YfiT is a metal-dependent hydrolase from Planctomycetota, and the chain considered here may be one domain of it. The site approached by the binder, a nanobody, is built mainly from helices, with adjoining strands and loops.

Target sequence: MSADQLIERYLAGPALLRQAVAGMTREQLLARPVAGKWSTLELVAHIADFEPVYLDRMKRTIAQHEPTMFSGDPDLFASKLAYHERDLEEELNLIAACRTHMGRILKTLPADAFHRCGIHTENGPMTLEKILTNIANHIPHHLPFVQEKRQALGV

Starting nanobody sequence: QWQLVESGGGLVQAGGSLRLSCTASGFTFRLPFMGWYRQTAGNEREWVALITYDGDTNYADSVKGRFTISRDNAKNTVYLQMNSLKPEDTAVYYCTAEAFIERRYRNQEDWGQGTPVTVSS

Predicted complex (target, then binder):
């Protein structure tokens, strides 16, 4: 997939997520209708929490030689960062703003910039192309599980 | 609907080998990462190995040099060749088609049923 195609997928994600959660009430967003899995609101908060993480990873990989990318802990974030208190509209706006902002930067880059590497503390070297691919697929990856929760709720 | 089906586990003596496989189906896009986790009784799942669509690999320190991950992109299948097995490799092995690179992610939504591996001394 070309860098332009990856950037397009990255930028399209927020609208897909917004559409996927459209019309859900607060009660439905907070419900955990699928045993052992997050609520819809927790899932959206998880996506939102990693948007700034990936902004930092991508920006440093562009600007610095082999920067450190600290590993995340999604389960710890979910347990410690008040996922049940999040506001859906605030989370969706954060996601969209992060991607609009980063997309403007990514569009300026020459093709060889996507070969630059950051060093993930647990996974080792990762190219900008792989970092972008990972976050661009993050919303599409979760969309079927939003639909699973909606089906379980009958909405 | 996403499905992950692990196979190839079993009983093996220390020093032996096993080959695990996992087929992913129901995905509508290229899987940038596939990988393996394992879980021992009373513990959290731990990351074992990761492979990208382009074939780049990473391994946990505890399995480096003994385990080899590979994938067949046409079949959406990931393999784990486990050589020189030790009793501490005893675990239930889970594959993932996670689009996310974080090793400490126990609540991934795409877990399969797992395939048990027992290594006897």
């Amino acid at each position: 997939m070309s860098a332009d195609q990856l950037i397009e997928r990255y930028l399209a994600g927020p609208a897909l997520l917004r559409q996927a959660v459209a019309g859900m009430t607060r009660e439905q967003l907070l419900a955990r209708p699928v045993a052992g899995k997050w609520s819809t609101l927790e899932l959206v908060a998880h996506i939102a929490d990693f948007e700034p993480v990936y902004l930092d990873r991508m920006k440093r990989t562009i600007a610095q030689h082999e920067p450190t990318m600290f590993s995340g802990d999604p389960d710890l974030f979910a347990s410690k960062l008040a996922y049940h208190e999040r506001d859906l509209e605030e989370e969706l706006n954060l996601i969209a703003a992060c991607r609009t902002h980063m997309g403007r930067i990514l569009k300026t880059l020459p093709a060889d910039a996507f070969h630059r590497c950051g060093i993930h503390t647990e996974n080792g070297p990762m190219t900008l192309e792989k970092i972008l691919t990972n976050i661009a697929n993050h919303i599409p990856h979760h969309l079927p599980f939003v639909q699973e929760k909606r089906q379980a709720l009958g909405v | 609907q996403w499905q992950l089906v692990e196979s190839g586990g079993g009983l093996v003596q220390a020093g032996g080998s096993l080959r695990l496989s996992c087929t992913a189906s129901g995905f509508t896009f290229r899987l940038p990462f596939m990988g393996w986790y394992r879980q021992t009784a009373g513990n959290e799942r731990e990351w074992v190995a990761l492979i990208t669509y382009d074939g780049d690999t990473n391994y946990a320190d505890s399995v480096k040099g003994r385990f080899t991950i590979s994938r067949d992109n046409a079949k959406n299948t990931v393999y784990l060749q486990m050589n020189s097995l030790k009793p501490e490799d005893t675990a239930v092995y889970y594959c993932t088609a996670e689009a996310f690179i974080e090793r400490r992610y126990r609540n991934q939504e795409d877990w399969g049923q797992g395939t048990p591996v027992t290594v006897s001394s």

All structures and changes in binding described here are computed, not measured. Residues are numbered sequentially along each chain, without an antibody numbering scheme. Every substitution is made in the nanobody, and each trial is compared with the working design, the best variant up to that point.

## Trial 1: Glu98 to Arg

Glu98, in CDR3, lies against target His141 and hydrogen-bonds to it. With Arg in its place, computed binding goes down. The variant cannot be placed reliably on the target, although losing the hydrogen bond is a plausible cause.

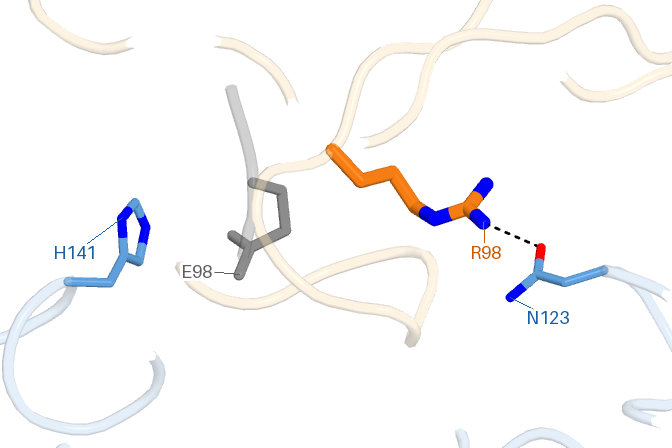
Glu98 to Arg, with the old side chain in gray, the new one in orange, and target Asn123 and His141 in blue. Here and below, any dashes link polar atoms that lie close in one sampled model; the text goes by what most predictions agree on, which may be fewer bonds.

## Trial 2: Glu98 to Gly

Glu98 to Gly removes the side chain that bonds to target His141 altogether. The result is a predicted loss, again without a dependable structure. Both substitutions suggest that Glu is useful while it makes this bond.

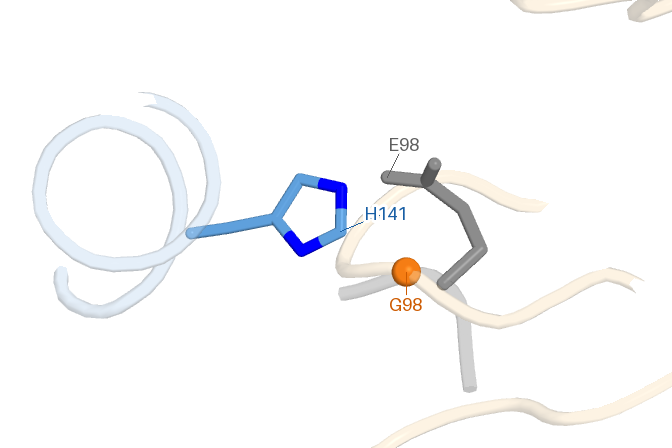
Glu98 to Gly, beside target His141.

## Trial 3: Positions 32, 33, 100 and 108

Pro32 to Tyr and Phe33 to Asn in CDR1 accompany Phe100 to Gly and Gln108 to Glu in CDR3. Pro32 touches target Thr133 and Asn137, and Phe33 touches target Met126 and Asn134. Phe100 sits among target His46, Phe50, Tyr54, Pro74 and His138, while Gln108 has no steady partner.

The variant is predicted to bind more tightly and becomes the working design. The nanobody shifts, bringing Tyr32 against target His141, to which Glu98 no longer hydrogen-bonds. Asn33 bonds to target Asn134, and Gly100 makes little contact. Glu108 forms a salt bridge with target Lys149, bonds to the backbone of target Trp38 and packs nearby. Removing the Phe100 ring may let CDR3 settle differently, but no single substitution can be credited.

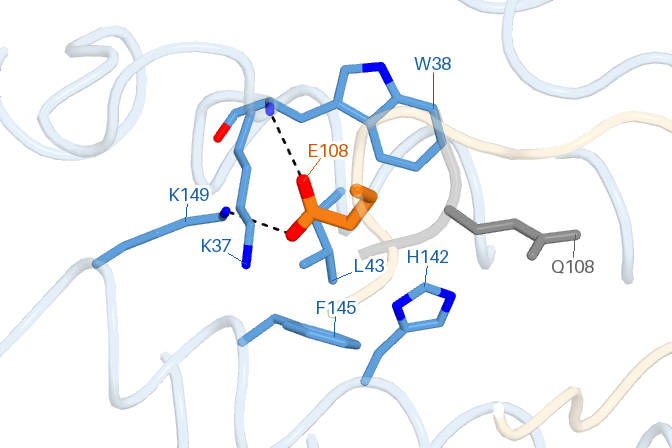
Gln108 to Glu, with target Trp38, Leu43, Phe145 and Lys149.

## Trial 4: Asp110 to Tyr

Asp110 in CDR3 pairs with target Lys37 and touches target Phe145, but lies near the like charge of target Glu148. Changing it to Tyr is predicted to destabilize the complex. Tyr retains only the Phe145 contact, and CDR1 loses hydrogen bonds to target Asn134 and Asn137. These losses and the broken salt bridge appear to outweigh the relief of repulsion and new contacts elsewhere in CDR3.

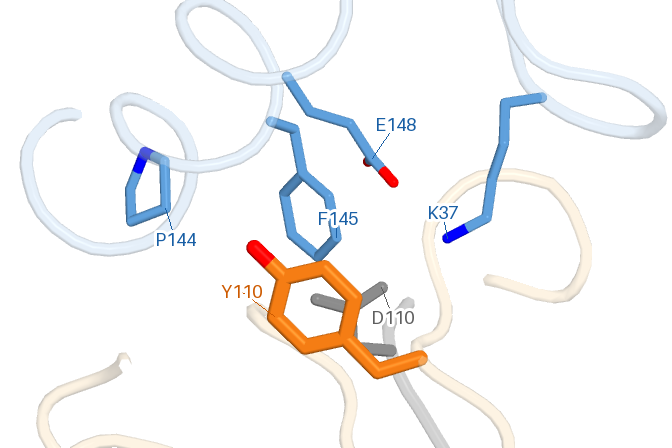
Asp110 to Tyr, with target Lys37, Phe145 and Glu148.

## Trial 5: Arg103 to Lys

In CDR3, Arg103 hydrogen-bonds to target Asn123 and the backbone of target Glu122. Substituting Lys brings a large predicted loss and leaves the binding geometry uncertain. Since the charge is preserved, the position may depend on the branched guanidinium group of Arg, which can span neighbouring hydrogen-bond acceptors.

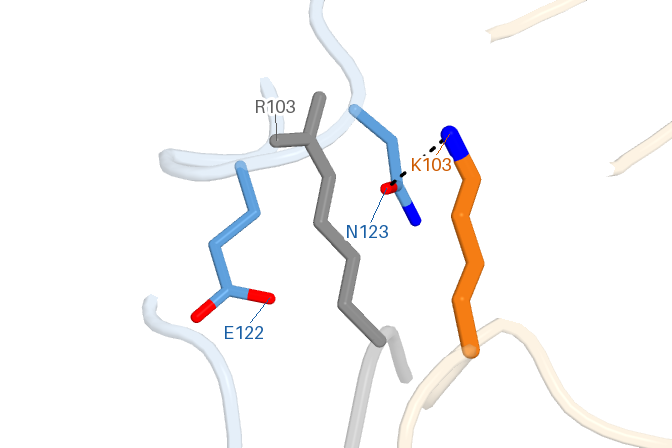
Arg103 to Lys, with target Glu122 and Asn123.

## Trial 6: Positions 31, 102, 104 and 109

Leu31 to Gln in CDR1 joins Glu102 to His, Arg104 to Asn and Glu109 to Gln in CDR3. Leu31 contacts target Met1 and Asn137, and Glu109 bonds to target His141. Salt bridges link Glu102 to target Arg57, and Arg104 to target Asp73 and Glu122.

Computed binding goes down sharply, and no trustworthy arrangement emerges. Removing complementary charges is a likely contributor, though the four effects cannot be separated.

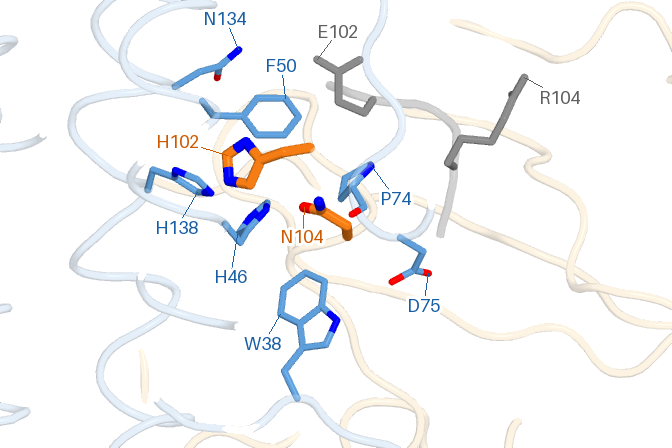
Glu102 to His and Arg104 to Asn, overlaid on the earlier design's pose, with target His46, Phe50, Pro74 and Asp75.

## Trial 7: Positions 31, 58, 103 and 108

This trial combines Leu31 to Trp, Asn58 to Gln, Arg103 to Gln and Glu108 to Ser. Leu31 touches target Met1, Asn58 of CDR2 joins Arg103 in bonding to target Asn123, and Glu108 pairs with target Lys149.

The variant is predicted to bind much more weakly, and its contacts are unresolved. Replacing Arg103 was costly alone and could account for much of this result.

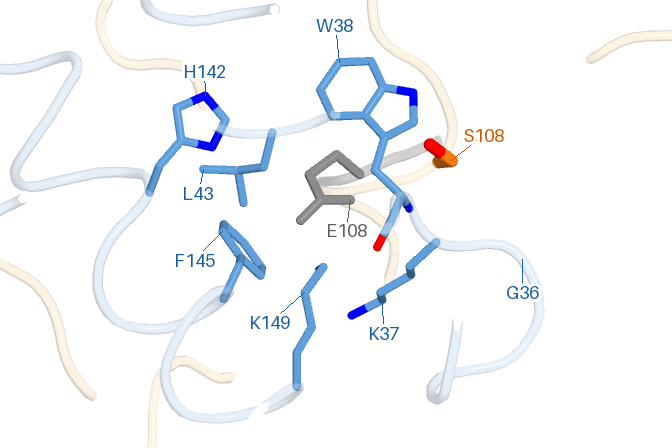
Glu108 to Ser, with target Trp38, Phe145 and Lys149.

## Trial 8: Ile101 to Leu

Ile101 in CDR3 rests against target His120, Asn123 and Met126, and its backbone bonds to that Asn. Its isomer Leu is predicted to destabilize the complex greatly. No reliable structure shows why, but with size and hydrophobicity nearly unchanged, the β-branched shape of Ile probably matters for packing or loop conformation.

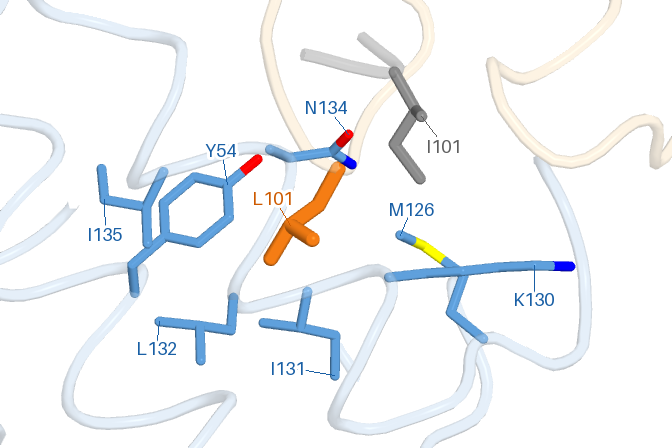
Ile101 to Leu, overlaid on the earlier design's pose, with target Tyr54, Met126 and Asn134.

## Trial 9: Positions 101, 104, 105 and 106

Ile101 to Arg, Arg104 to Glu, Tyr105 to Arg and Arg106 to Gln all fall in CDR3. Ile101 and Arg104 make the packing and salt bridges already described, Tyr105 grazes target Asp75, and Arg106 lies against target Pro74.

A large predicted loss follows, with no settled placement. Plausible causes include a charge at the hydrophobic position 101 and an acid facing target Asp73 and Glu122.

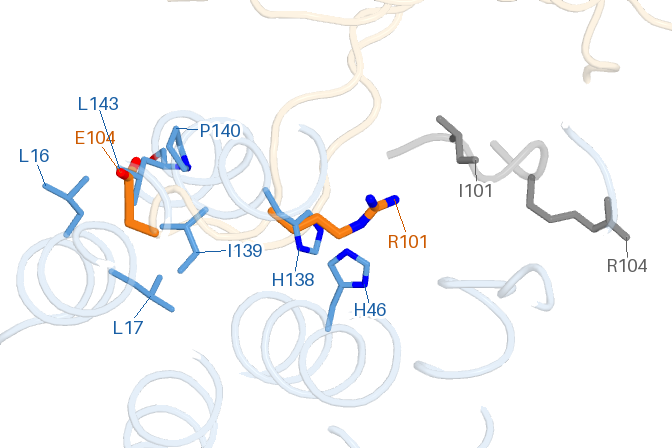
Ile101 to Arg and Arg104 to Glu, overlaid on the earlier design's pose, with target His46, His138 and Pro140.

## Trial 10: Positions 53, 99, 106 and 108

Tyr53 to Thr in CDR2 comes with Ala99 to Gln, Arg106 to Tyr and Glu108 to Gln in CDR3. Tyr53 touches target Lys130 and Thr133, and Ala99 fits against target Asn137, His138 and His141. Arg106 meets target Pro74, and Glu108 pairs with target Lys149.

Computed binding falls steeply, and the complex cannot be modelled with confidence. Gln may crowd the space that Ala occupies, and Thr may lack the reach of Tyr, but neither is tested alone.

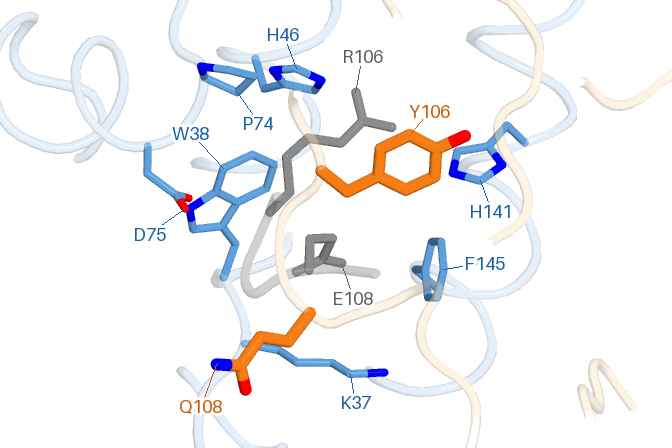
Glu108 to Gln and Arg106 to Tyr, overlaid on the earlier design's pose, with target Trp38, Pro74 and Phe145.

## Trial 11: Positions 56, 101, 109 and 110

The substitutions are Asp56 to Glu, Ile101 to Asp, Glu109 to Tyr and Asp110 to Tyr. Asp56 in CDR2 pairs with target Lys130, while the other three residues contact target Met126, His141 and Lys37, respectively.

This combination is predicted to bind far more weakly and yields no dependable contacts. That agrees with the losses from single substitutions at positions 101 and 110, and says little about the other two.

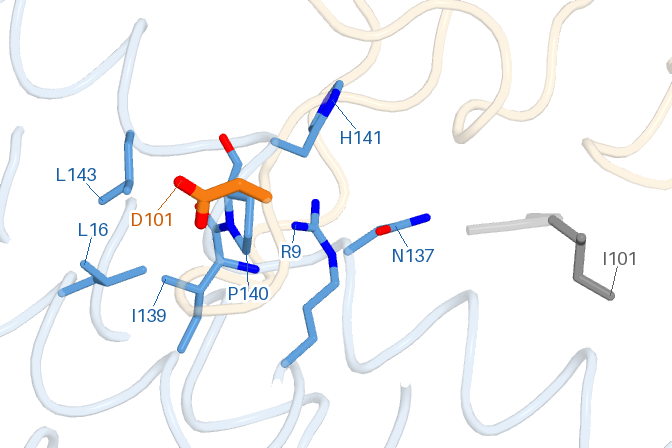
Ile101 to Asp, overlaid on the earlier design's pose, with target Asn137, Pro140 and His141.

## Trial 12: Arg104 to Trp

Arg104 to Trp alters only the residue that bridges target Asp73 and Glu122. The predicted loss is large. Trp lies against target Asp73 and Pro74 but forms neither salt bridge, suggesting that a bulky neutral ring suits this acidic patch less well than a flexible cation.

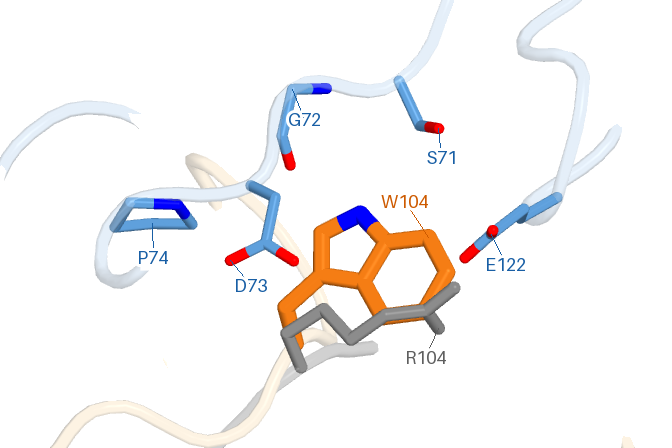
Arg104 to Trp, with target Asp73, Pro74 and Glu122.

## Trial 13: Glu108 to Tyr

Glu108 contacts target Trp38, Leu43 and Phe145 and forms a salt bridge with target Lys149. When it becomes Tyr, computed binding goes up, and the substitution is carried forward.

Tyr108 only brushes target Lys37, and Arg104 loses its salt bridges, so the contacts do not readily explain the gain. Adjustments elsewhere may help: framework Trp2 meets target Phe145, Asn58 gains a hydrogen bond to target Asn123, and the Tyr105 backbone bonds to target Asp75.

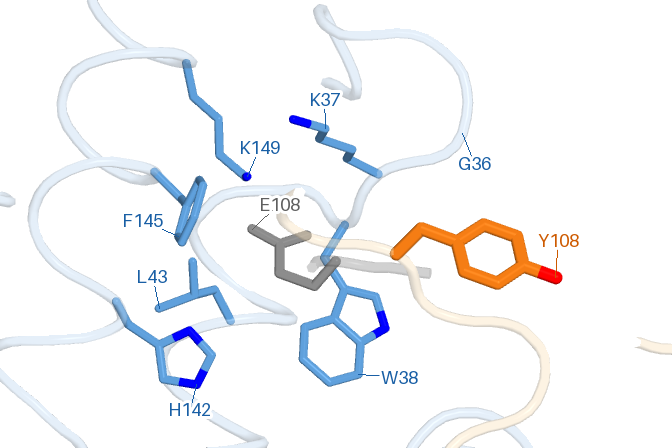
Glu108 to Tyr, with target Lys37, Trp38, Phe145 and Lys149.

## Trial 14: Glu98 to Gly

Glu98 to Gly is now applied to the current working design, where Glu98 makes marginal contact with target His141. It is predicted to stabilize the complex greatly and is retained.

Gly98 itself scarcely reaches the target. However, Arg104 regains its salt bridge with target Glu122 and Tyr105 meets target Trp38, although some contacts with target Asn123 and His141 lapse. In trial 2 this substitution removed a hydrogen bond to the target. With that bond already gone, Gly may simply free the loop to fit better.

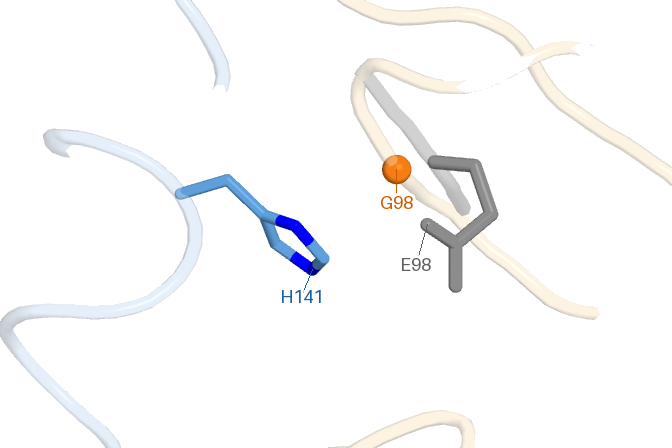
Glu98 to Gly, shown with target His141.

## Trial 15: Glu109 to Met

Glu109 now pairs with target Lys149, touches target Phe145 and bonds through its backbone to target Lys37. Replacing it with Met gives a predicted loss, so Glu stays. Met keeps the backbone bond and packs against target Lys37, Leu43 and Phe145, but the added nonpolar contact apparently does not repay the missing salt bridge.

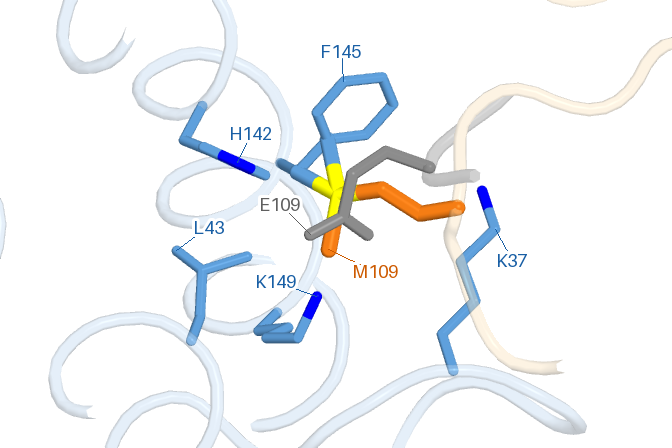
Glu109 to Met, with target Lys37, Leu43, Phe145 and Lys149.

## The resulting design

The best variant is that of trial 14, predicted to bind far more tightly than the start. Its net substitutions are Pro32 to Tyr, Phe33 to Asn, Glu98 to Gly, Phe100 to Gly and Gln108 to Tyr, and its interface is modelled with confidence.

Final sequence: QWQLVESGGGLVQAGGSLRLSCTASGFTFRLYNMGWYRQTAGNEREWVALITYDGDTNYADSVKGRFTISRDNAKNTVYLQMNSLKPEDTAVYYCTAGAGIERRYRNYEDWGQGTPVTVSS

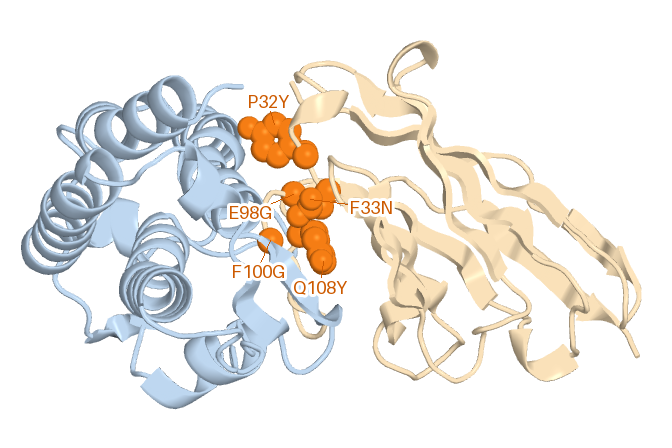
The final complex, with the target in pale blue, the nanobody in pale orange, and side chains that differ from the start as orange spheres.

The predictions favor an interface carried by CDR3. The clearest preferences are for β-branched Ile101 against target His120 and Met126, Arg103 bonding to target Glu122 and Asn123, and Arg104 facing target Asp73 and Glu122. Acids are preferred to the alternatives tried at nanobody positions 109 and 110, near target Lys149 and Lys37. Modelled contacts, untested by single substitutions, also support Glu102 opposite target Arg57, Asp54 and Asp56 beside target Lys130, and aromatic packing by the nanobody's Trp2, Tyr32, Tyr53 and Tyr105.

Gly is favored at nanobody position 98 only in the later background, which includes Gly100 and Tyr108 and lacks the Glu98 hydrogen bond. The predictions argue against even conservative replacement of Ile101 or Arg103, and against exchanging the charges at positions 104, 109 and 110 for hydrophobic bulk.